# Changes to a nanobody against an archaeal RelE/ParE toxin

The surface covered by the nanobody took in the target's N-terminal tail, the strand that follows it and one face of a nearby helix. The target was a type II toxin-antitoxin system RelE/ParE family toxin from a Candidatus Bathyarchaeota archaeon.

Target sequence: MGKAKYSLAVTKRFKKSFEKLPKDVQERVYEKLILLLENPHLGIRLRGELSGLYRLRVGDYRVIYAIDKEKRLIVLLDVGHRRRIY

Starting nanobody: QVQLQESGGGLVQPGGSLRLSCAASGRTFNTYAVSWFRQAPGKEREFVATAILALGTTFYADSVQGRFTVSRDNAKNTVYLQMNSLKPEDTAVYYCAITVEVSEGIFTTYWGQGTQVTVSS

The two are predicted to dock like this:
């Protein structure tokens, strides 16, 4: 359980997008983010224009994030419905 | 800077009840949420219950809904998990976790060491 402790860094864009989510989706996203802290590579690595970033699936929603291994940060960049954010 | 210690685990018969406690020490002023997770041997750690203090909401895994209740005693910096109608499949090591905002926009989670719950005849 986490020899390397990570923290979540919440960007302004993520915060705005998160606040627009239905409450039950906010709860499910939070649950997954806790697991993400324990395994930063839980999401899939993205390619193309988003190369170097990761995507975490939460039902029909997606969290876009980056991993900063040096600072032990998971940087939360955006969240939204798979049809809008994908 | 935050340390958590779970207690209250043990051996209980099916249908029985246990109350787990999670005592926090250190600075917890900016606590965002408190959670319980569990891990059975050979399985991945799974979500059990969370109270999101910032939202005033509590939610549970489907497998424990209606049987488990999370509560908190702010004066004692202690979080509880009341477990009723226990089943053998609830056997696991139970971990508490506290998510705090350690600086603006930066959240971290602290974990306890776990307490064993065994539901068996």
């Amino acid at each position: 359980m986490g020899k390397a402790k990570y923290s979540l860094a919440v960007t302004k864009r993520f915060k705005k997008s998160f606040e627009k989510l239905p409450k039950d989706v906010q709860e499910r996203v939070y649950e997954k983010l806790i697991l993400l802290l324990e395994n930063p590579h839980l999401g899939i690595r993205l390619r193309g224009e988003l190369s170097g970033l990761y995507r975490l699936r939460v039902g029909d929603y997606r969290v876009i994030y980056a991993i900063d291994k040096e600072k032990r940060l998971i940087v939360l960049l955006d969240v939204g419905h798979r049809r809008r954010i994908y | 800077q935050v340390q958590l210690q779970e207690s209250g685990g043990g051996l209980v018969q099916p249908g029985g009840s246990l109350r787990l406690s999670c005592a926090a020490s250190g600075r917890t002023f900016n606590t965002y949420a408190v959670s319980w997770f569990r891990q059975a041997p050979g399985k991945e750690r799974e979500f059990v219950a969370t109270a999101i203090l910032a939202l005033g909401t509590t939610f549970y895994a489907d497998s424990v809904q209606g049987r488990f209740t999370v509560s908190r005693d702010n004066a004692k910096n202690t979080v509880y998990l009341q477990m009723n109608s226990l089943k053998p499949e609830d056997t696991a090591v139970y971990y508490c976790a506290i998510t705090v905002e350690v600086s603006e926009g930066i959240f971290t989670t602290y974990w306890g060491q776990g307490t064993q719950v065994t539901v068996s005849s």

Every structure and binding outcome here came from computation, not measurement. Numbering ran sequentially along each chain, without an antibody scheme. Each trial was built on and compared with the incumbent, the best design up to that point.

## Trial 1: p.Phe59Tyr and p.Tyr110Phe

Binder Phe59, in CDR2, rested against target Glu27, while Tyr110, in CDR3, grazed target Lys5. In predicted binding, this pair of substitutions matched the incumbent, which stayed in place. Both new rings kept the old contacts, suggesting that a hydroxyl mattered little at either site.

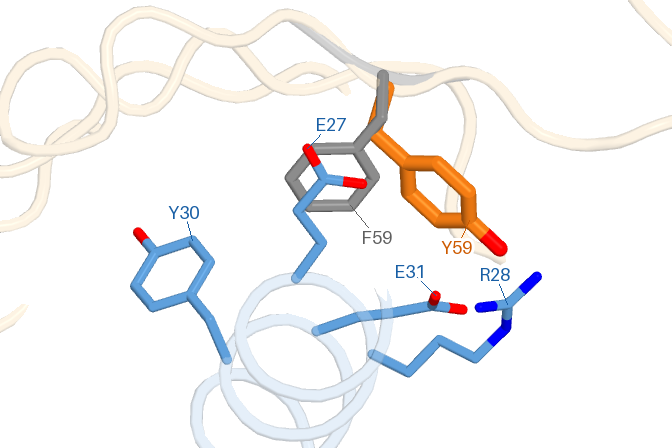
Binder change p.Phe59Tyr near target Glu27, Arg28, Tyr30 and Glu31, with the old side chain gray, the new one orange and target residues blue. The close-ups each come from a single predicted structure, whose polar contacts are dashed; only those that persist from model to model count as bonds in the text.

## Trial 2: p.Thr99Tyr and p.Ile106Leu

In CDR3, Thr99 touched and hydrogen-bonded to target Tyr30, and Ile106 lay against target Ala9. With these changes, the binder was expected to bind far less tightly. No reliable pose emerged. A bulky ring replacing threonine may have crowded target Tyr30, though the leucine could also have contributed.

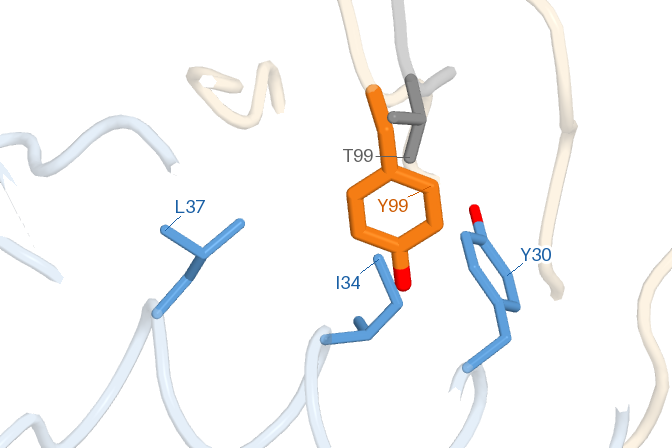
Change p.Thr99Tyr, laid onto the incumbent's pose, near target Tyr30, Ile34 and Leu37.

## Trial 3: p.Ser35Ile and p.Thr50Tyr

Binder Ser35, in CDR1, brushed target Tyr30, and Thr50, in CDR2, pressed against it. In silico, the variant's affinity declined sharply relative to the incumbent. Its placement on the target was uncertain. Two enlarged side chains plausibly overfilled the space around that tyrosine.

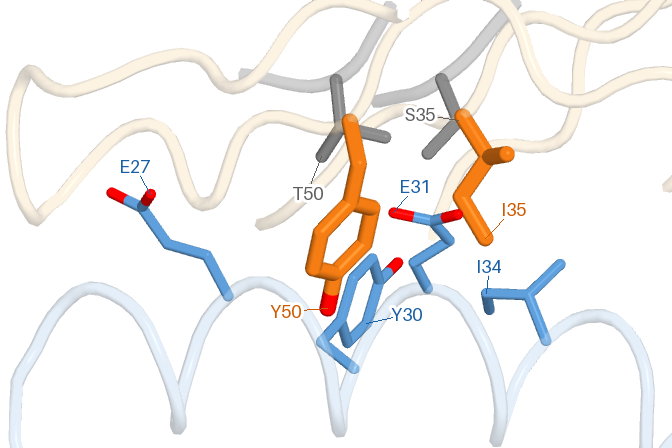
Changes p.Thr50Tyr and p.Ser35Ile, laid onto the incumbent's pose, near target Glu27, Tyr30, Glu31 and Ile34.

## Trial 4: p.Ala33Leu and p.Phe59Leu

Ala33, in CDR1, met target Tyr30, and binder Phe59 lay against target Glu27. Were the binder to take on both leucines, the predicted result would be a large loss of binding. The variant could not be placed with confidence. Crowding at position 33 and loss of the flat ring at 59 were both possible causes.

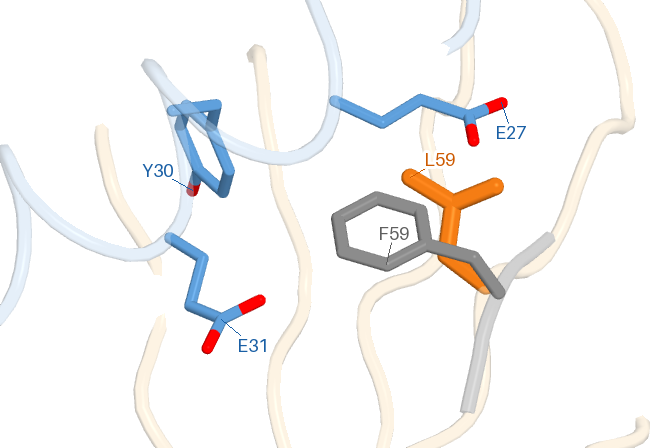
Change p.Phe59Leu, laid onto the incumbent's pose, near target Glu27, Tyr30 and Glu31.

## Trial 5: p.Ala33Leu and p.Gly105Leu

Binder Ala33 bordered target Tyr30, while Gly105, in CDR3, shared a backbone hydrogen bond with target Val10. The models indicated that this pair probably impaired binding severely. Again no dependable pose appeared. Both leucines added bulk where the chains approached closely, so either could have been responsible.

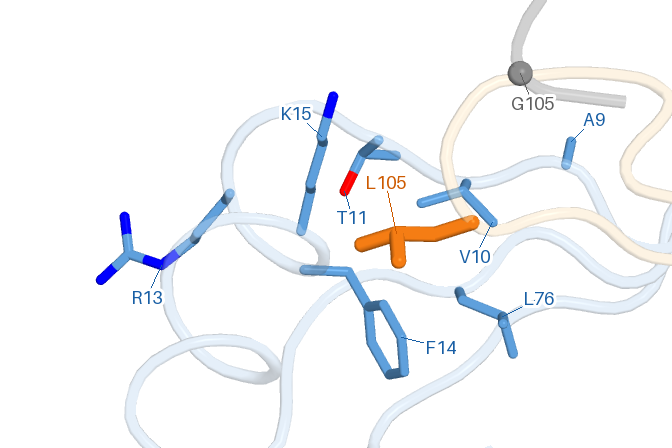
Change p.Gly105Leu, laid onto the incumbent's pose, near target Ala9, Val10, Thr11, Arg13, Phe14, Lys15 and Leu76.

## Trial 6: p.Ala33Thr and p.Gly105Pro

These changes replaced the binder's methyl group beside target Tyr30 and the glycine bonded to target Val10. The pair was best thought of as a downgrade to predicted binding. The binder took a different pose, with Thr33 hydrogen-bonded to the backbone of target Leu8 and Pro105 making no lasting contact. Proline's rigid backbone may have disturbed the strand pairing, but its effect was not isolated.

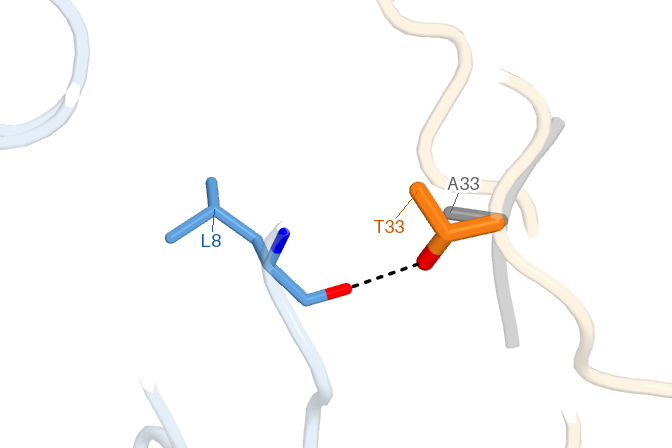
Change p.Ala33Thr near target Leu8, with the old binder laid onto the new pose.

## Trial 7: p.Val34Ala and p.Glu104Ile

Neither Val34 in CDR1 nor Glu104 in CDR3 touched the target consistently. In predicted binding, this pair outperformed the incumbent and replaced it. The new residues also stayed clear of the target, and binder Ile52 lost its contact with target Tyr30, so the contacts did not explain the gain. An indirect effect on loop shape or charge was possible.

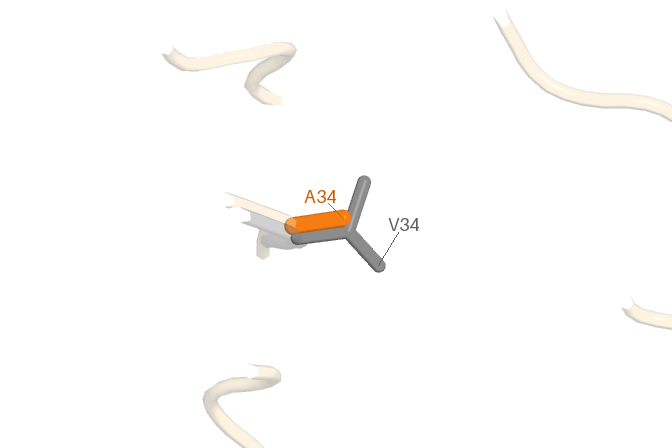
Change p.Val34Ala, with no target residue close enough to be drawn.

## Trial 8: p.Gly105Phe

Binder Gly105 held target Val10 through a backbone hydrogen bond. With phenylalanine there, the binder was expected to bind much less tightly. The bond survived, and the ring reached target Lys15, yet the extra contact did not compensate. Together with the leucine and proline variants, this suggested that the loop needed glycine's small size or backbone freedom.

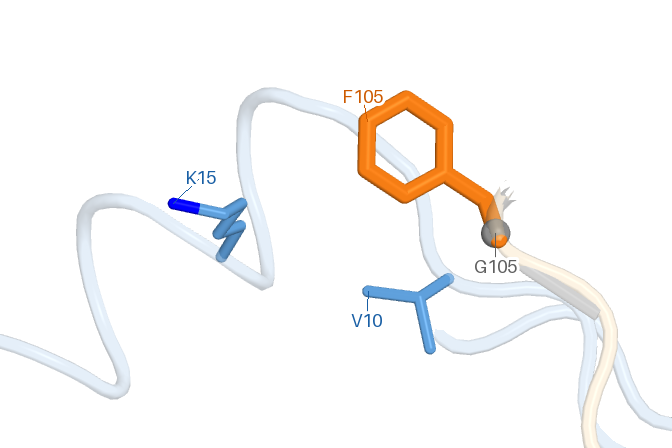
Change p.Gly105Phe near target Val10 and Lys15.

## Trial 9: p.Thr50Ile

Binder Thr50 sat against target Tyr30. The isoleucine variant's computed affinity fell far below the incumbent's. Ile50 only skimmed target Tyr30 and Ile34. Binder Tyr32 gained a hydrogen bond to Tyr30 and Ile52 regained contact with it, but Ala33 and Thr99 lost their hold, including the threonine's hydrogen bond. The larger side chain apparently rearranged a closely fitted pocket, consistent with the earlier tyrosine variant.

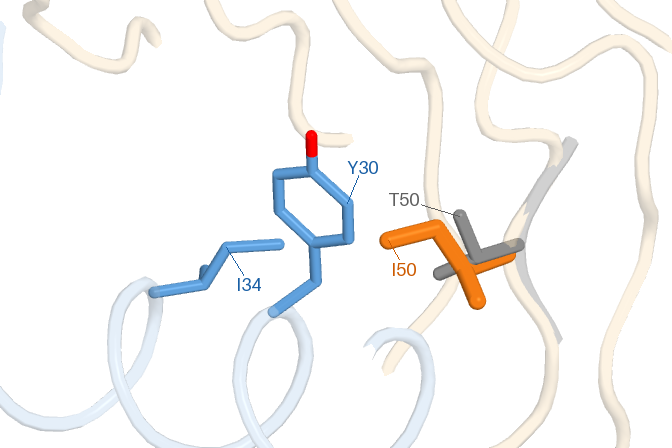
Change p.Thr50Ile near target Tyr30 and Ile34.

## Trial 10: p.Ala33Gly and p.Val100Ile

Binder Ala33 touched target Tyr30, whereas Val100, in CDR3, had no persistent target contact. Adopting both changes gave a predicted improvement in binding, and the variant became the incumbent. Gly33 only grazed Tyr30, Ile100 stayed off the target, and binder Ile52 met Tyr30 again. Removing the methyl group may have let the ring settle, in keeping with the poorer variants carrying larger residues at 33, though Ile100 could have helped indirectly.

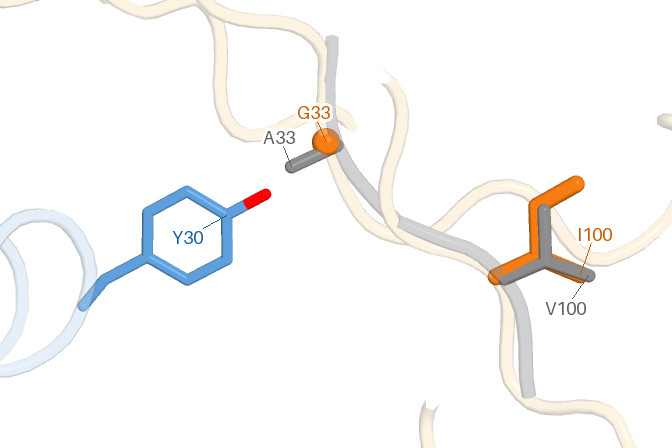
Changes p.Ala33Gly and p.Val100Ile near target Tyr30.

## Trial 11: p.Thr108Ser and p.Thr109Pro

In the incumbent's CDR3, Thr108 touched target Lys3 and hydrogen-bonded to target Ser7, while Thr109 paired its backbone with target Ala4. By prediction, these changes probably weakened binding greatly. Ser108 kept its hydrogen bond but lost Lys3. Pro109 kept the backbone bond and leaned on target Ala4 and Leu37, and binder Ile106 reached target Leu73. Strain from proline or the loss of threonine's methyl at 108 may have outweighed the added contacts.

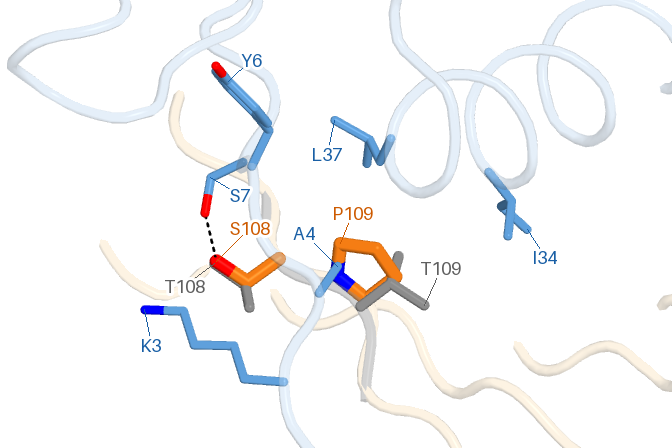
Changes p.Thr109Pro and p.Thr108Ser near target Lys3, Ala4, Tyr6, Ser7, Ile34 and Leu37.

## Trial 12: p.Tyr32Phe

Binder Tyr32, in CDR1, lay against target Tyr30. Removing its hydroxyl amounted to a downgrade in modelled binding. Phe32 kept the ring contact, while binder Thr57 lost touch with target Lys23. The hydroxyl seemed useful, although no lost hydrogen bond explained why.

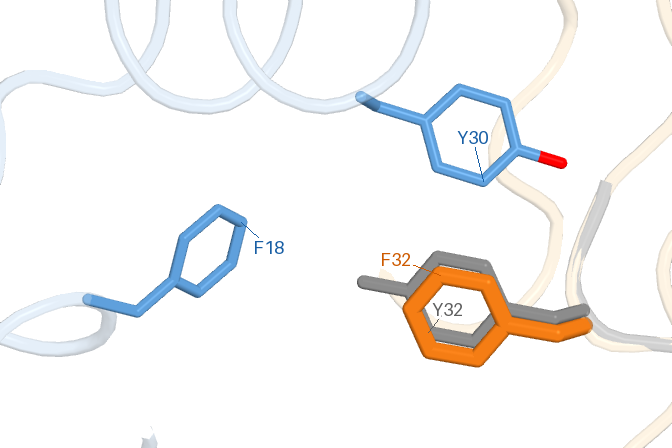
Change p.Tyr32Phe near target Phe18 and Tyr30.

## Trial 13: p.Tyr32Phe and p.Phe107Ile

Binder Tyr32 flanked target Tyr30, and Phe107, in CDR3, covered target Val10 while its backbone bonded to target Leu8. In predicted binding, this pair underperformed the incumbent by a wide margin. Phe32 still met Tyr30; Ile107 kept the backbone bond but rested on Leu8 instead of Val10. Since p.Tyr32Phe alone had cost less, losing the ring at 107 likely deepened the decline.

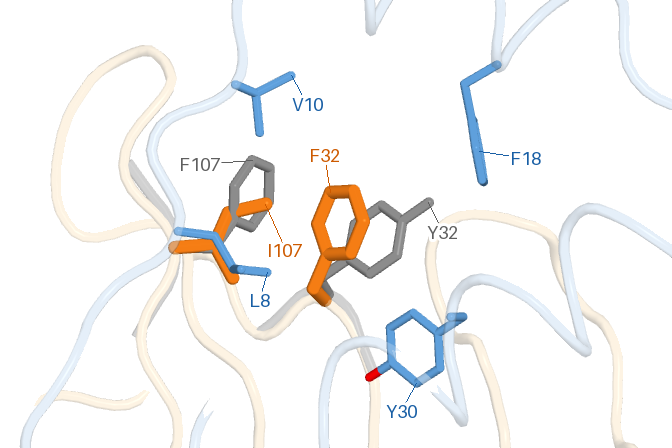
Changes p.Phe107Ile and p.Tyr32Phe near target Leu8, Val10, Phe18 and Tyr30.

## Trial 14: p.Thr109Val

Binder Thr109 shared a backbone hydrogen bond with target Ala4. With valine there, the binder was expected to bind more tightly, and this variant became the incumbent. Val109 preserved the bond and added contacts with target Ile34 and Leu37. Exchanging a hydroxyl for a methyl kept the branched shape and probably suited these nonpolar helix residues better.

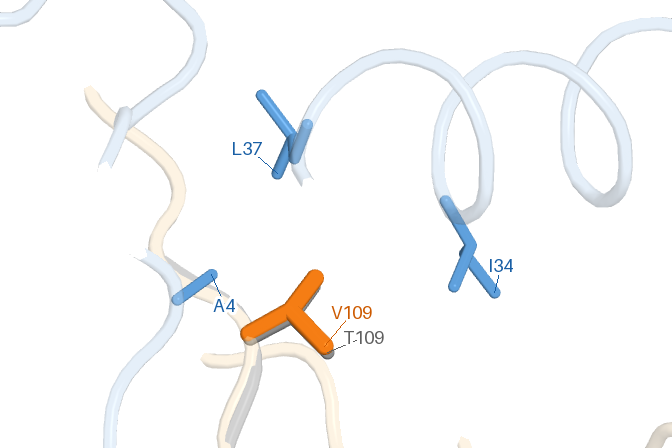
Change p.Thr109Val near target Ala4, Ile34 and Leu37.

## Trial 15: p.Ile106Val and p.Val109Arg

Binder Ile106 touched target Ala9, and Val109 bonded to target Ala4 while nestling against Ile34 and Leu37. In silico, the variant's affinity dropped steeply from the incumbent's. No trustworthy pose was found. A long, charged arginine likely fitted poorly on the nonpolar patch, though shortening residue 106 may also have hurt.

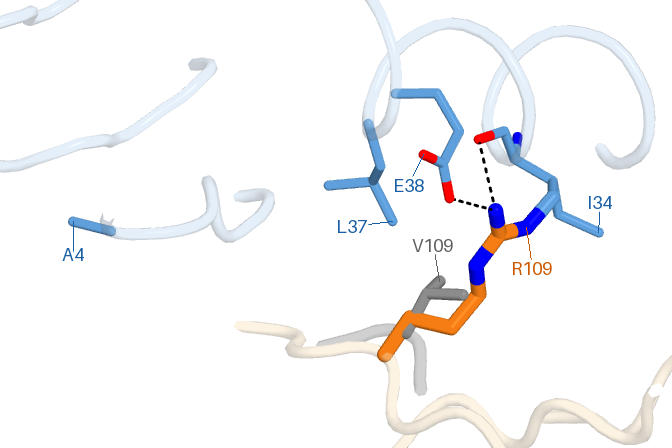
Change p.Val109Arg, laid onto the incumbent's pose, near target Ala4, Ile34, Leu37 and Glu38.

## Trial 16: p.Thr57Phe and p.Val109Ile

Thr57, in CDR2, touched target Lys23 and hydrogen-bonded to target Glu27; binder Val109 engaged target Ala4, Ile34 and Leu37. Taking on both changes brought a predicted loss of binding. Ile109 retained valine's contacts, and Phe57 kept Lys23 but could not supply the hydrogen bond. Binder Phe59 shifted from target Glu31 toward Tyr30, Ile52 lost target Glu27, and Thr99 no longer packed against Tyr30. These shifts pointed toward position 57, without clearing the isoleucine.

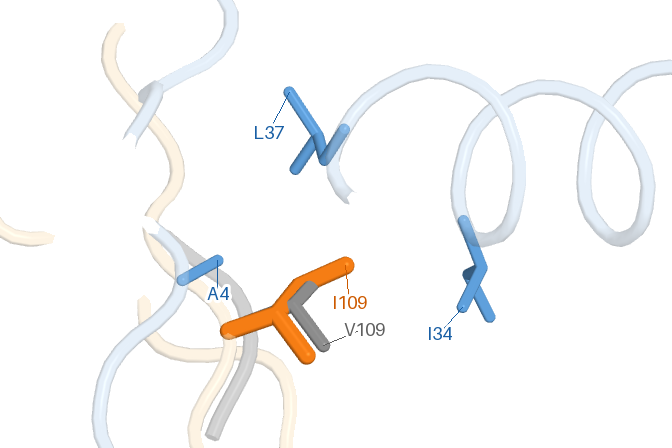
Change p.Val109Ile near target Ala4, Ile34 and Leu37.

## Trial 17: p.Phe107Gln

Binder Phe107 covered target Val10 and bonded through its backbone to target Leu8. The models suggested that glutamine probably impaired binding heavily. The backbone bond remained, but the Val10 contact vanished, as did binder Thr50's contact with target Tyr30. As with isoleucine, strand pairing appeared insufficient without the broad nonpolar ring.

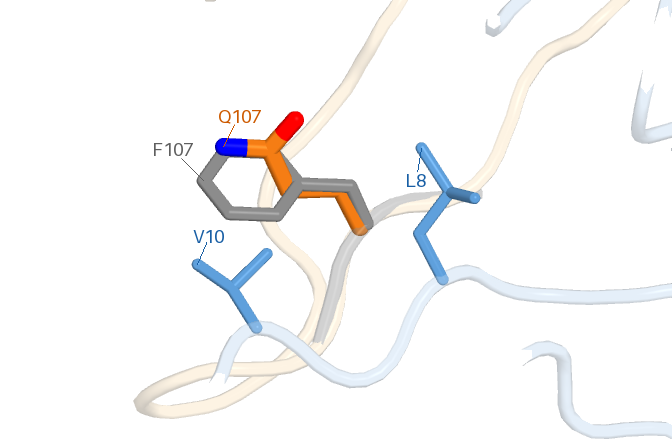
Change p.Phe107Gln near target Leu8 and Val10.

## What the predictions favored

The best design came from trial 14 and carried p.Ala33Gly, p.Val34Ala, p.Val100Ile, p.Glu104Ile and p.Thr109Val. Its predicted binding far exceeded the starting nanobody's, and its modelled interface was confident.

Final nanobody: QVQLQESGGGLVQPGGSLRLSCAASGRTFNTYGASWFRQAPGKEREFVATAILALGTTFYADSVQGRFTVSRDNAKNTVYLQMNSLKPEDTAVYYCAITIEVSIGIFTVYWGQGTQVTVSS

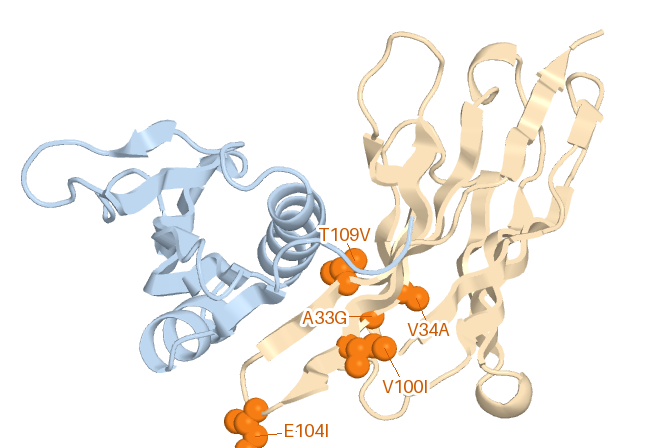
The whole final complex, with the target pale blue, the binder pale orange and side chains that differ from the start shown as orange spheres.

The predictions favored a CDR3 running alongside the target's N-terminal segment, with backbone bonds from binder Gly105, Phe107 and Val109 to target Val10, Leu8 and Ala4. Position 105 did best as glycine, 107 as an aromatic ring, and 109 as a compact nonpolar residue facing target Ile34 and Leu37. Framework Phe37, Phe47 and Trp111 also covered the helix, but were never varied.

Around target Tyr30, the models preferred tyrosine at binder position 32 and small residues at 33, 50 and 99, with Thr99 supplying a hydrogen bond. Target Glu27 was well served by a hydrogen bond from binder Thr57 and a ring at 59. Several of these preferences rested on paired changes, as did the gains involving Ala34, Ile100 and Ile104, which lay outside the interface.

The predictions argued against added bulk around target Tyr30, any side chain at binder position 105 and loss of the ring at 107, and more tentatively against proline or charge at 109.